# Editing an antibody against acyl carrier protein

The target is a bacterial acyl carrier protein from the Terrabacteria group, and the binder is an antibody Fv. Every structure and binding outcome here is a computer prediction, with no laboratory measurement behind it.

Target sequence: MLELVKEILSKQLRINADDITAETSIREDLGVDSLDVVEMLMSIEEETGVVVPDDAIMNLKTVGDVAKYIEDNK

Starting design: VH: EVKLVESGGGLGQPGGSLRLSCATSGFSSYLPFDNWARQPPGKALEWLGFIDNVFLVTTTEYSASVKGRFTISRDNSQGILYLQMNTLRAEDSATYYCARISVSSGSYWGQGTSVTVSS VL: DVLMTQTPLSLPVSLGDQASISCRFSQSLPNPRRGNFLEWYLQKSGQSPKLLIYKVDNQASGVPDRFSGSGSGTDFTLKISRVEAEDLGVYYCFQLGGRFATFGGGTKLEIK

Backbone model:
């Protein structure tokens, strides 16, 4: 799931997926806002069928945290 | 039903202050991207600023016309958006709207609250 | 500052006419992540703005198929294929770009 999340963010934010790691902070390193997060969640649901509630995502700070949530809830 | 309802409008004095509220209900999201806009009588809509809140970091931006005088805040637990208007001027007289942007369904608007600033 | 020019300012029509409204931005691409956050609104006298189109070309819920949006980069268009009486009012484009947002100056759609 980590590579999938990296690809989603790379495409959405127009950054190199190789610059994203499991430790990358979504807010602090990528500078996303709430609209970016909602678009990411929509892409995750489309690709995996996993719905990540908004309040759960607020507690997932890194790319790795998001990938683990998806893996644990698929 | 999804609703935004503005309140707190009324008569203000030049140099004074007013605080507007926007009650939100019917939304299932805790990642709101909220805006204030206004429309002076007979004039075009004007964006005033937004507030956004991700991972406990609050970001606000303001139009040049209100920066330094107006402050946007939000009580996420109650779903209430605020506009604190300080150093009021006659040109601040307008109908004020709150709006929430949704990437999946577009933006939602309240019905507006009227502010009149006169000496 | 992002400048948005909306044209025309006034658009007189007969019912059943096609109508076309344009918005242009001063920047060629206001924000790569936000270039698709363009909305069109209709505001009738005494009412709040009603969303017609979001993300350039998506119809909002309950909006008739005669409304369509298009465009990319700095140039965006709202088209109405057959104007009806309920379509009269002032149209605005709106874009959230970068750290700022902008409304167009408005287009009054009115009977000639």
């Amino acid at each position: 799931m980590l590579e999938l999340v990296k690809e989603i963010l790379s495409k959405q934010l127009r950054i190199n997926a190789d610059d994203i790691t499991a430790e990358t902070s979504i807010r602090e390193d990528l500078g996303v806002d709430s609209l970016d997060v909602v678009e990411m969640l929509m892409s995750i649901e489309e690709e995996t069928g996993v719905v990540v509630p908004d309040d759960a995502i607020m507690n997932l700070k890194t790319v790795g945290d998001v990938a683990k949530y998806i893996e644990d809830n698929k | 039903e999804v609703k935004l309802v503005e309140s707190g409008g009324g008569l203000g004095q030049p140099g004074g202050s007013l605080r507007l509220s926007c009650a939100t209900s019917g939304f299932s999201s805790y990642l709101p991207f909220d805006n204030w806009a206004r429309q002076p009588p007979g004039k075009a809509l004007e964006w005033l600023g937004f507030i956004d809140n991700v991972f406990l970091v609050t970001t606000t931006e303001y139009s040049a016309s209100v920066k330094g005088r107006f402050t946007i805040s939000r009580d996420n637990s109650q779903g209430i958006l605020y506009l604190q208007m300080n150093t009021l001027r006659a040109e601040d007289s307008a109908t004020y709207y709150c709006a929430r942007i949704s990437v999946s369904s577009g933006s939602y608007w309240g019905q507006g609250t009227s502010v009149t600033v006169s000496s | 500052d992002v400048l948005m020019t909306q044209t025309p300012l006034s658009l007189p029509v007969s019912l059943g006419d096609q109508a076309s409204i344009s918005c242009r931005f001063s920047q060629s691409l206001p924000n790569p992540r936000r270039g698709n956050f363009l909305e069109w609104y209709l505001q009738k006298s005494g009412q709040s703005p009603k969303l017609l189109i979001y993300k350039v070309d998506n119809q909002a819920s309950g909006v008739p198929d005669r409304f369509s949006g298009s465009g990319s980069g700095t140039d965006f268009t709202l088209k109405i294929s057959r104007v009806e009486a309920e379509d009269l009012g002032v149209y605005y484009c709106f874009q959230l770009g970068g750290r700022f947002a902008t409304f167009g100056g408005g287009t009054k759609l009115e009977i000639k």

Numbering runs sequentially along each chain. Binder residues are marked VH or VL, and all others belong to the target.

The starting design sits over the target helix running from S34 through E39. VH L31 lies between this helix and the D54–M58 stretch, while VH F55 rests against I26, R27, I57, M58 and L60. VH D52 hydrogen-bonds to S34, and residues from both chains surround L35. VL R33, VL R34 and VL K55 form salt bridges with D36, D33 and E39, respectively.

## 1. VH L31R and VH F55W

Problem: VH L31 touches S34, V37, V38, D54, I57 and M58, and VH F55 covers the patch around I26 and L60. Do arginine and tryptophan here favour binding or disfavour it?

Solution: They are predicted to disfavour it. No reliable pose emerges. A charge among greasy side chains could be costly, as could a bulkier ring.

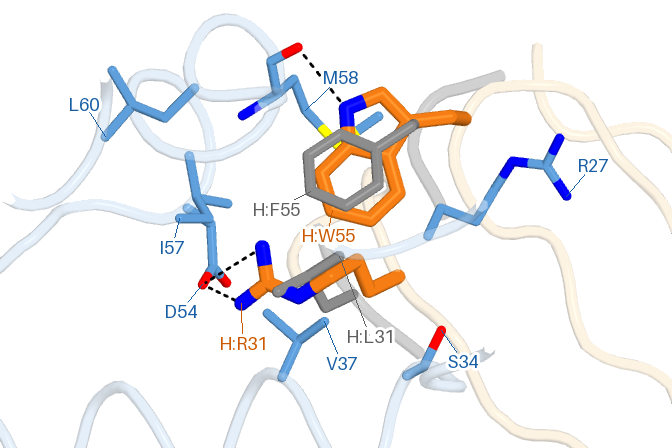
VH L31R and VH F55W near target V37, I57 and M58, with old side chains gray, new ones orange and target residues blue. Only one of the repeated predictions is pictured each time, with dashes for its possible hydrogen bonds; only those that persist from model to model count as bonds in the text.

## 2. VH Y30N, VH F33L and VH F55T

Problem: VH Y30 touches D54 and D55, VH F33 touches D33 and L35, and VH F55 lies against M58 and L60. Which way does replacing all three shift affinity?

Solution: Downward, the prediction says. The binder's placement is uncertain. Each edit trades a ring for something smaller, so lost packing is plausible.

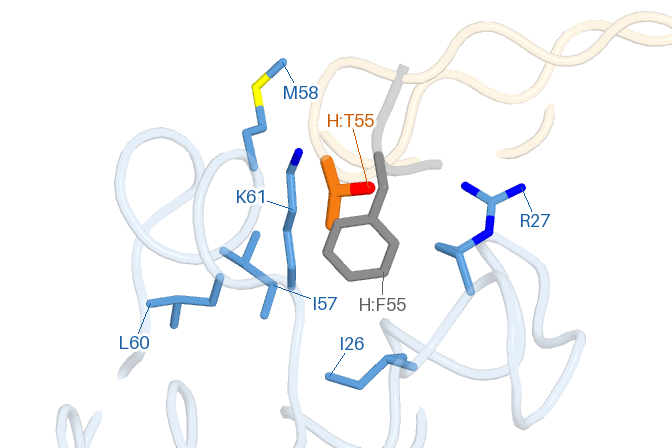
VH F55T near target I26, R27, M58 and L60.

## 3. VH F33R, VH V57I and VL R33E

Problem: VH F33 touches D33 and L35, VH V57 touches R27, and VL R33 pairs with D36. Before ordering this variant, should I expect better or worse binding than the best design so far?

Solution: Neither; predicted binding is about the same, and the edits are dropped. VH R33 bridges to D33 and still touches L35, while VH I57 stays against R27. VL E33 loses the D36 bridge and sits near the like-charged E39. Gains and losses may cancel.

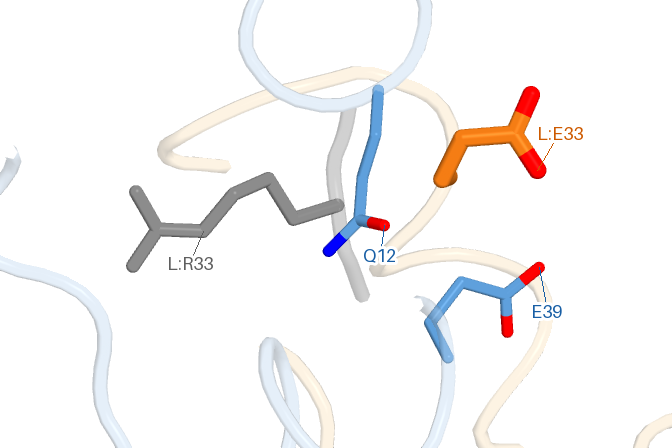
VL R33E with target Q12 and E39, the old binder overlaid on the new pose.

## 4. VH F33K, VH D52T and VL P32S

Problem: VH F33 touches D33 and L35, VH D52 hydrogen-bonds to S34, and VL P32 touches R14. What do these edits do to binding?

Solution: Decline, and a large predicted one. There is no dependable pose. Disturbing both the S34 bonds and the ring beside L35 may be too much.

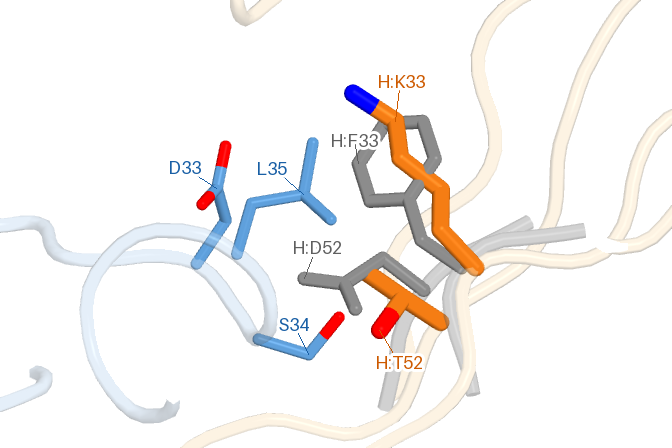
VH D52T and VH F33K near target D33, S34 and L35, the variant overlaid on the earlier pose.

## 5. VH S29I and VH V103I

Problem: VH S29 hydrogen-bonds to D54, and VH V103 touches L35, V38 and E39. Is this variant affinity-enhancing, affinity-reducing or neutral?

Solution: Affinity-reducing, as modelled. The pose is unresolved. Isoleucine lacks serine's hydroxyl and needs more room than valine, and either change could matter.

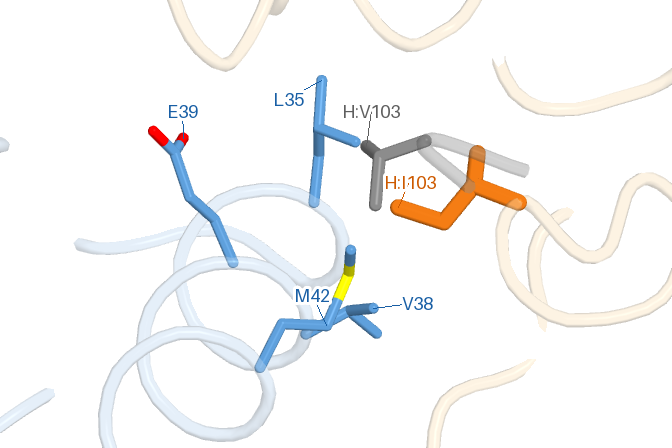
VH V103I near target L35, V38, E39 and M42.

## 6. VH Y30K and VH D52G

Problem: VH Y30 lies against D54 and D55, and VH D52 bonds to S34 close to the acidic D33. Is binding diminished in this variant?

Solution: Yes, greatly diminished in the prediction, with no trustworthy pose. Glycine removes a possible repulsion from D33 but also the side chain that can bond to S34. As in variant 4, those bonds may matter more.

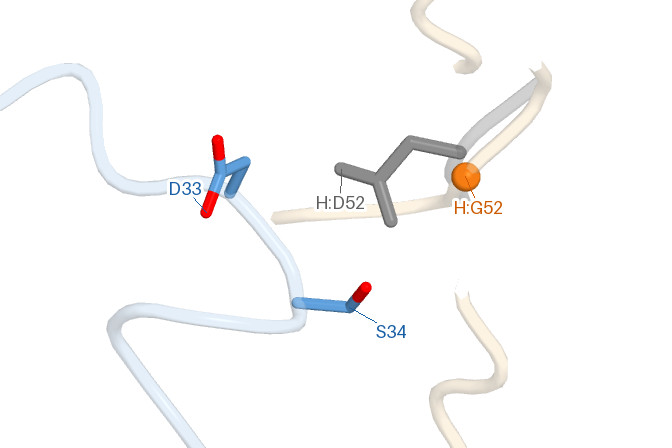
VH D52G near target D33 and S34, the variant overlaid on the earlier pose.

## 7. VH S29N and VL P32S

Problem: VH S29 bonds to D54, and VL P32 touches R14. Do these edits favour binding or disfavour it?

Solution: Neither, the prediction suggests, so they are not kept. The pose shifts, VH N29 meets V51, and VL S32 has no lasting contact. VH V54 gains a backbone hydrogen bond with R27, perhaps offsetting the losses.

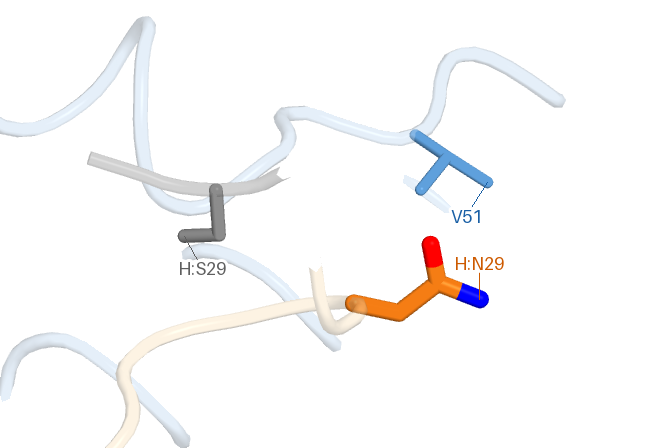
VH S29N with target V51, the old binder overlaid on the new pose.

## 8. VH S29V and VH F33L

Problem: VH S29 bonds to D54, and the VH F33 ring meets D33 and L35. In which direction does this variant move affinity?

Solution: Downward; computed affinity drops, and no clear pose forms. Valine cannot hydrogen-bond through its side chain, and leucine may cover L35 less well than a ring.

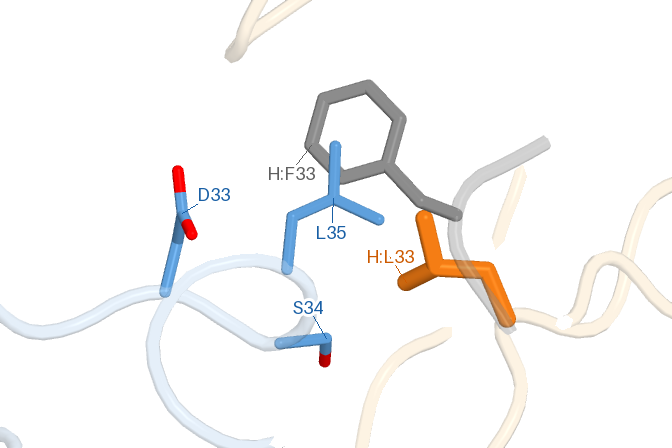
VH F33L near target D33, S34 and L35.

## 9. VH F55D and VH V57I

Problem: VH F55 touches I26, R27, I57, M58 and L60, and VH V57 touches R27. Would ordering this variant get me a better or worse binder?

Solution: Worse, by prediction. Without a settled pose the cause is uncertain, but aspartate seems a poor match for a largely hydrophobic patch.

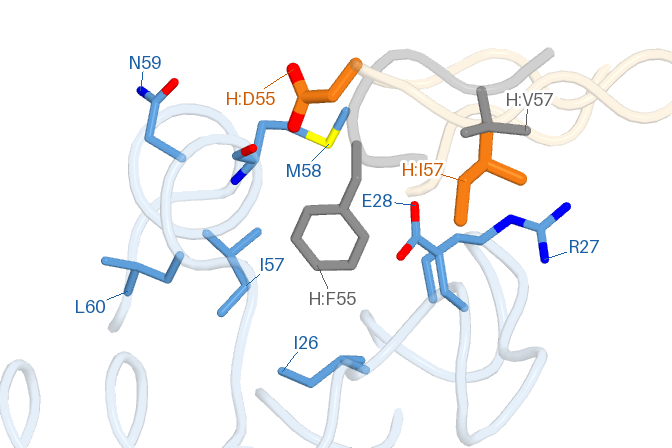
VH F55D and VH V57I near target R27, M58 and L60, the variant overlaid on the earlier pose.

## 10. VH V54L and VH F55Y

Problem: VH V54 touches R27 and D33, next to VH F55 on the I26–L60 patch. What verdict describes the effect on binding?

Solution: Improvement, as predicted, and both edits carry forward. VH L54 keeps its contacts and reaches V32, V37 and M58. VH Y55 retains most of the ring's packing, adds K61, and hydrogen-bonds to the backbone of I57 and L60. Longer hydrophobic reach and an anchoring hydroxyl could both contribute.

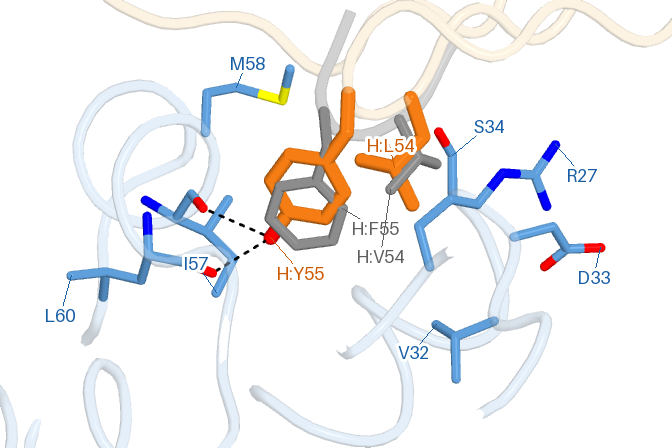
VH F55Y and VH V54L near target R27, V32, I57, M58 and L60.

## 11. VH L56D and VL G98K

Problem: Neither VH L56 nor VL G98 touches the target consistently. Are these edits affinity-enhancing, affinity-reducing or neutral?

Solution: Affinity-enhancing in the model, and both are kept. VL K98 forms a salt bridge with D36 and a hydrogen bond to the G31 backbone, while VH D56 stays out of steady contact. A long, positive side chain suits this acidic spot and is the likelier cause, though it is not tested alone.

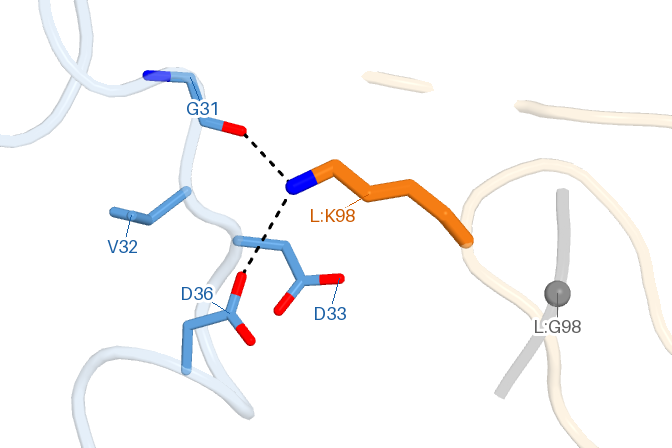
VL G98K with target G31, D33 and D36, the old binder overlaid on the new pose.

## 12. VH Y30F and VH L31K

Problem: VH Y30 lies against D54 and D55, and VH L31 touches S34, V37, V38 and D54. Do these edits diminish binding?

Solution: Yes, predicted binding falls sharply. VH K31 makes no stable contact, and VH F30 moves onto much of the leucine's former surface. The VH S29 bond to D54 also disappears. The loop seems to rearrange, perhaps to keep a charge out of the hydrophobic groove.

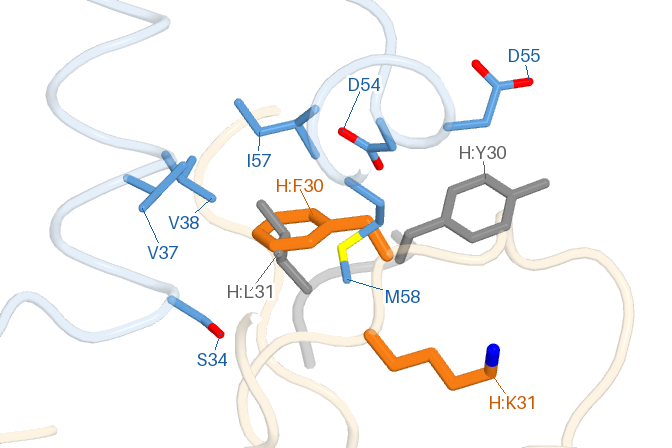
VH Y30F and VH L31K near target S34, V38, D54 and M58.

## 13. VH V103P, VH S104E and VL F37Y

Problem: VH V103 touches L35, V38 and M42, VH S104 has no regular partner, and VL F37 touches L35. Does this variant favour binding or disfavour it?

Solution: It is predicted to favour it and becomes the best design so far. VH P103 rests on L35, V38 and E39, and VH E104 lies against V38 and M42. VL Y37 keeps L35 and hydrogen-bonds to E39. Fuller coverage of the helix, the added hydroxyl or a stiffer loop could each help.

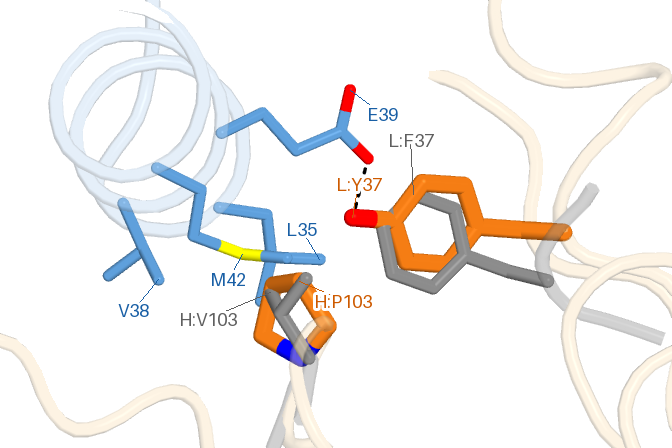
VH V103P and VL F37Y near target L35, V38, E39 and M42.

## 14. VH L31I and VH F33R

Problem: VH L31 touches S34, V37, V38, D54 and I57, and VH F33 touches D33 and L35. Which way does affinity go with these edits?

Solution: Steeply downward, in the prediction. VH I31 picks up M58 but loses V37, V38 and I57. VH R33 bridges to D33, yet the VH N53 backbone loses its bond to S34. The fit around the start of the helix probably suffers.

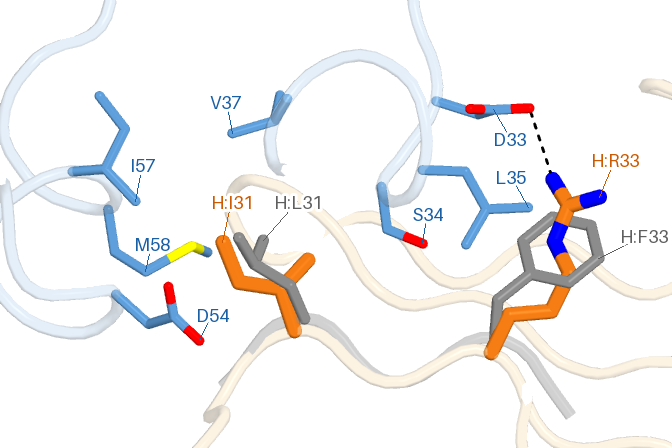
VH L31I and VH F33R near target D33, S34, L35 and V37.

## 15. VH L31G, VH D52H and VL Y37N

Problem: VH L31 fills the groove by V37, VH D52 bonds to S34, and VL Y37 meets L35 and E39. If I order this variant, should I expect better or worse binding?

Solution: Much worse, as computed, and the pose changes. VH H52 still bonds to S34, but VH G31 offers only a backbone bond to D54, and VL N37 loses contact. Stripping away so much packing is a likely cause.

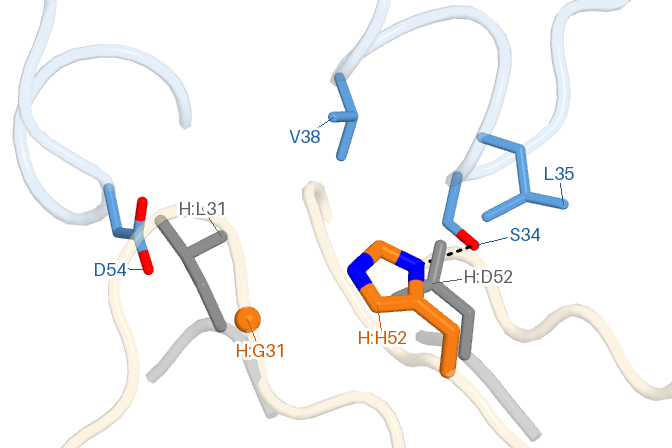
VH L31G and VH D52H near target S34, L35 and D54, the old binder overlaid on the new pose.

## 16. VH F33R and VH V57I

Problem: VH F33 touches D33 and L35, and VH V57 touches R27. What happens to binding?

Solution: Decline, predicted to be severe. VH R33 bridges to D33 and VH I57 keeps R27, but the VH N53 bond to S34 goes again. Both edits appear in the neutral variant 3, on an earlier design and with VL R33E, so their cost seems to depend on context.

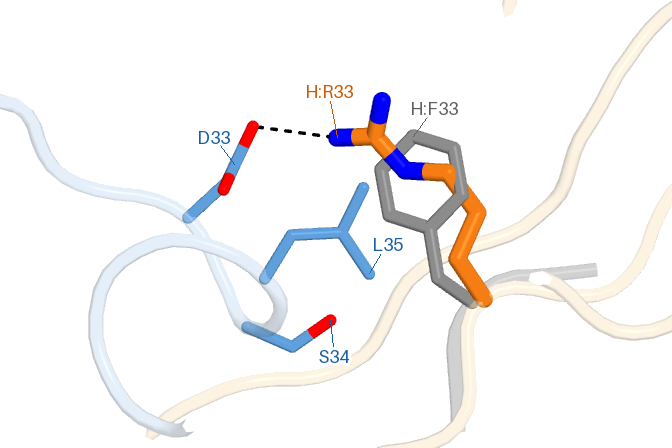
VH F33R near target D33, S34 and L35.

## 17. VH L31I and VH P32S

Problem: VH L31 reaches V37 and I57 among its partners, while VH P32 only grazes S34. Would you class this variant as affinity-enhancing, affinity-reducing or neutral?

Solution: Strongly affinity-reducing, by prediction. VH I31 again misses V37 and I57, VH S32 has no firm contact, and VH I101 leaves L35. Isoleucine's earlier branching may fit poorly, and losing proline may loosen the loop.

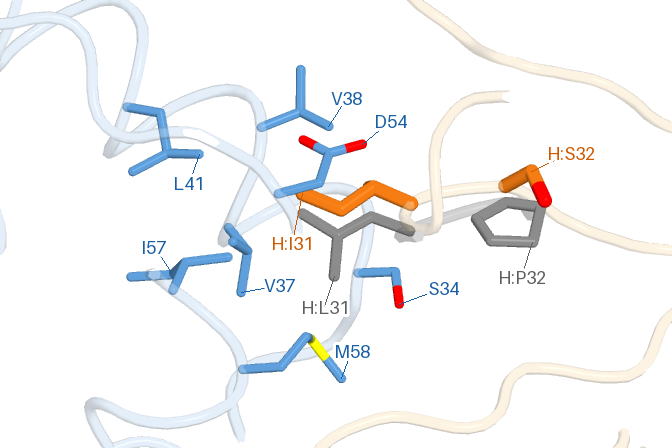
VH L31I and VH P32S near target S34, V37, V38 and I57.

## 18. VH F33R and VL L96E

Problem: VH F33 touches D33 and L35, and VL L96 just brushes L35. Is binding diminished by these edits?

Solution: Yes, heavily so in the model. VH R33 bridges to D33, and VL E96 still only skims L35. VH L31 loses S34 and V37 as VH Y30 moves toward the helix. The salt bridge apparently cannot make up for the disturbed packing.

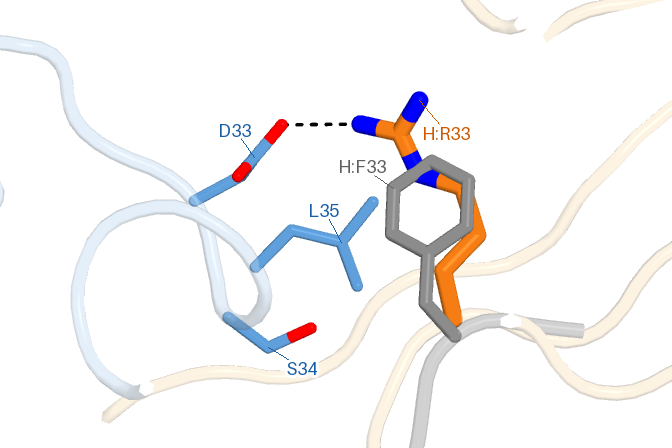
VH F33R near target D33, S34 and L35.

## What this target wants

The best design overall is variant 13, which includes the edits from variants 10 and 11. It is predicted to bind far better than the start, with a confidently modelled interface.

Final design: VH: EVKLVESGGGLGQPGGSLRLSCATSGFSSYLPFDNWARQPPGKALEWLGFIDNLYDVTTTEYSASVKGRFTISRDNSQGILYLQMNTLRAEDSATYYCARISPESGSYWGQGTSVTVSS VL: DVLMTQTPLSLPVSLGDQASISCRFSQSLPNPRRGNYLEWYLQKSGQSPKLLIYKVDNQASGVPDRFSGSGSGTDFTLKISRVEAEDLGVYYCFQLGKRFATFGGGTKLEIK

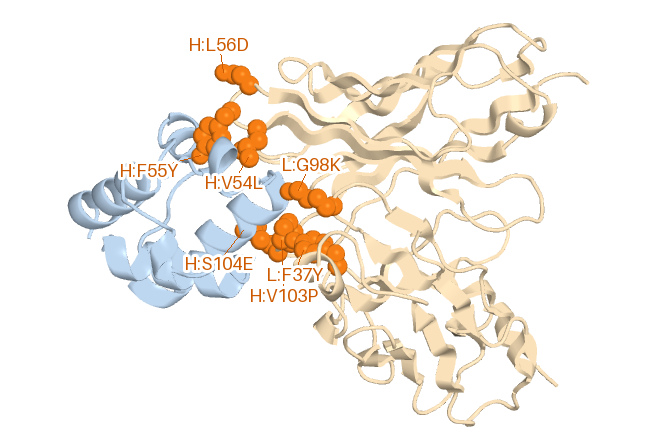
The final complex, with the target pale blue, the binder pale orange and side chains changed from the start as orange spheres.

The predictions favour a hydrophobic centre: leucine at VH 31 against V37, V38 and I57, leucine at VH 54 reaching V32 and V37, and phenylalanine at VH 33 beside L35. Tyrosine suits VH 55 and VL 37, where a ring can pack while its hydroxyl finds the target backbone or E39. VH P103 and VH E104 cover the helix out to M42.

Around that centre, the favoured design holds S34 with VH D52 and the VH N53 backbone. It meets the acidic D33, D36 and E39 with positive side chains: VL R33, VL R34, VL K55 and VL K98.

Since edits always come in groups, lessons about single positions remain inferences. Still, the predictions argue against replacing VH L31, even with isoleucine, against losing the S34 bonds, and against shrinking or charging VH 55. They also discourage arginine at VH 33, whose salt bridge to D33 never comes with a predicted gain.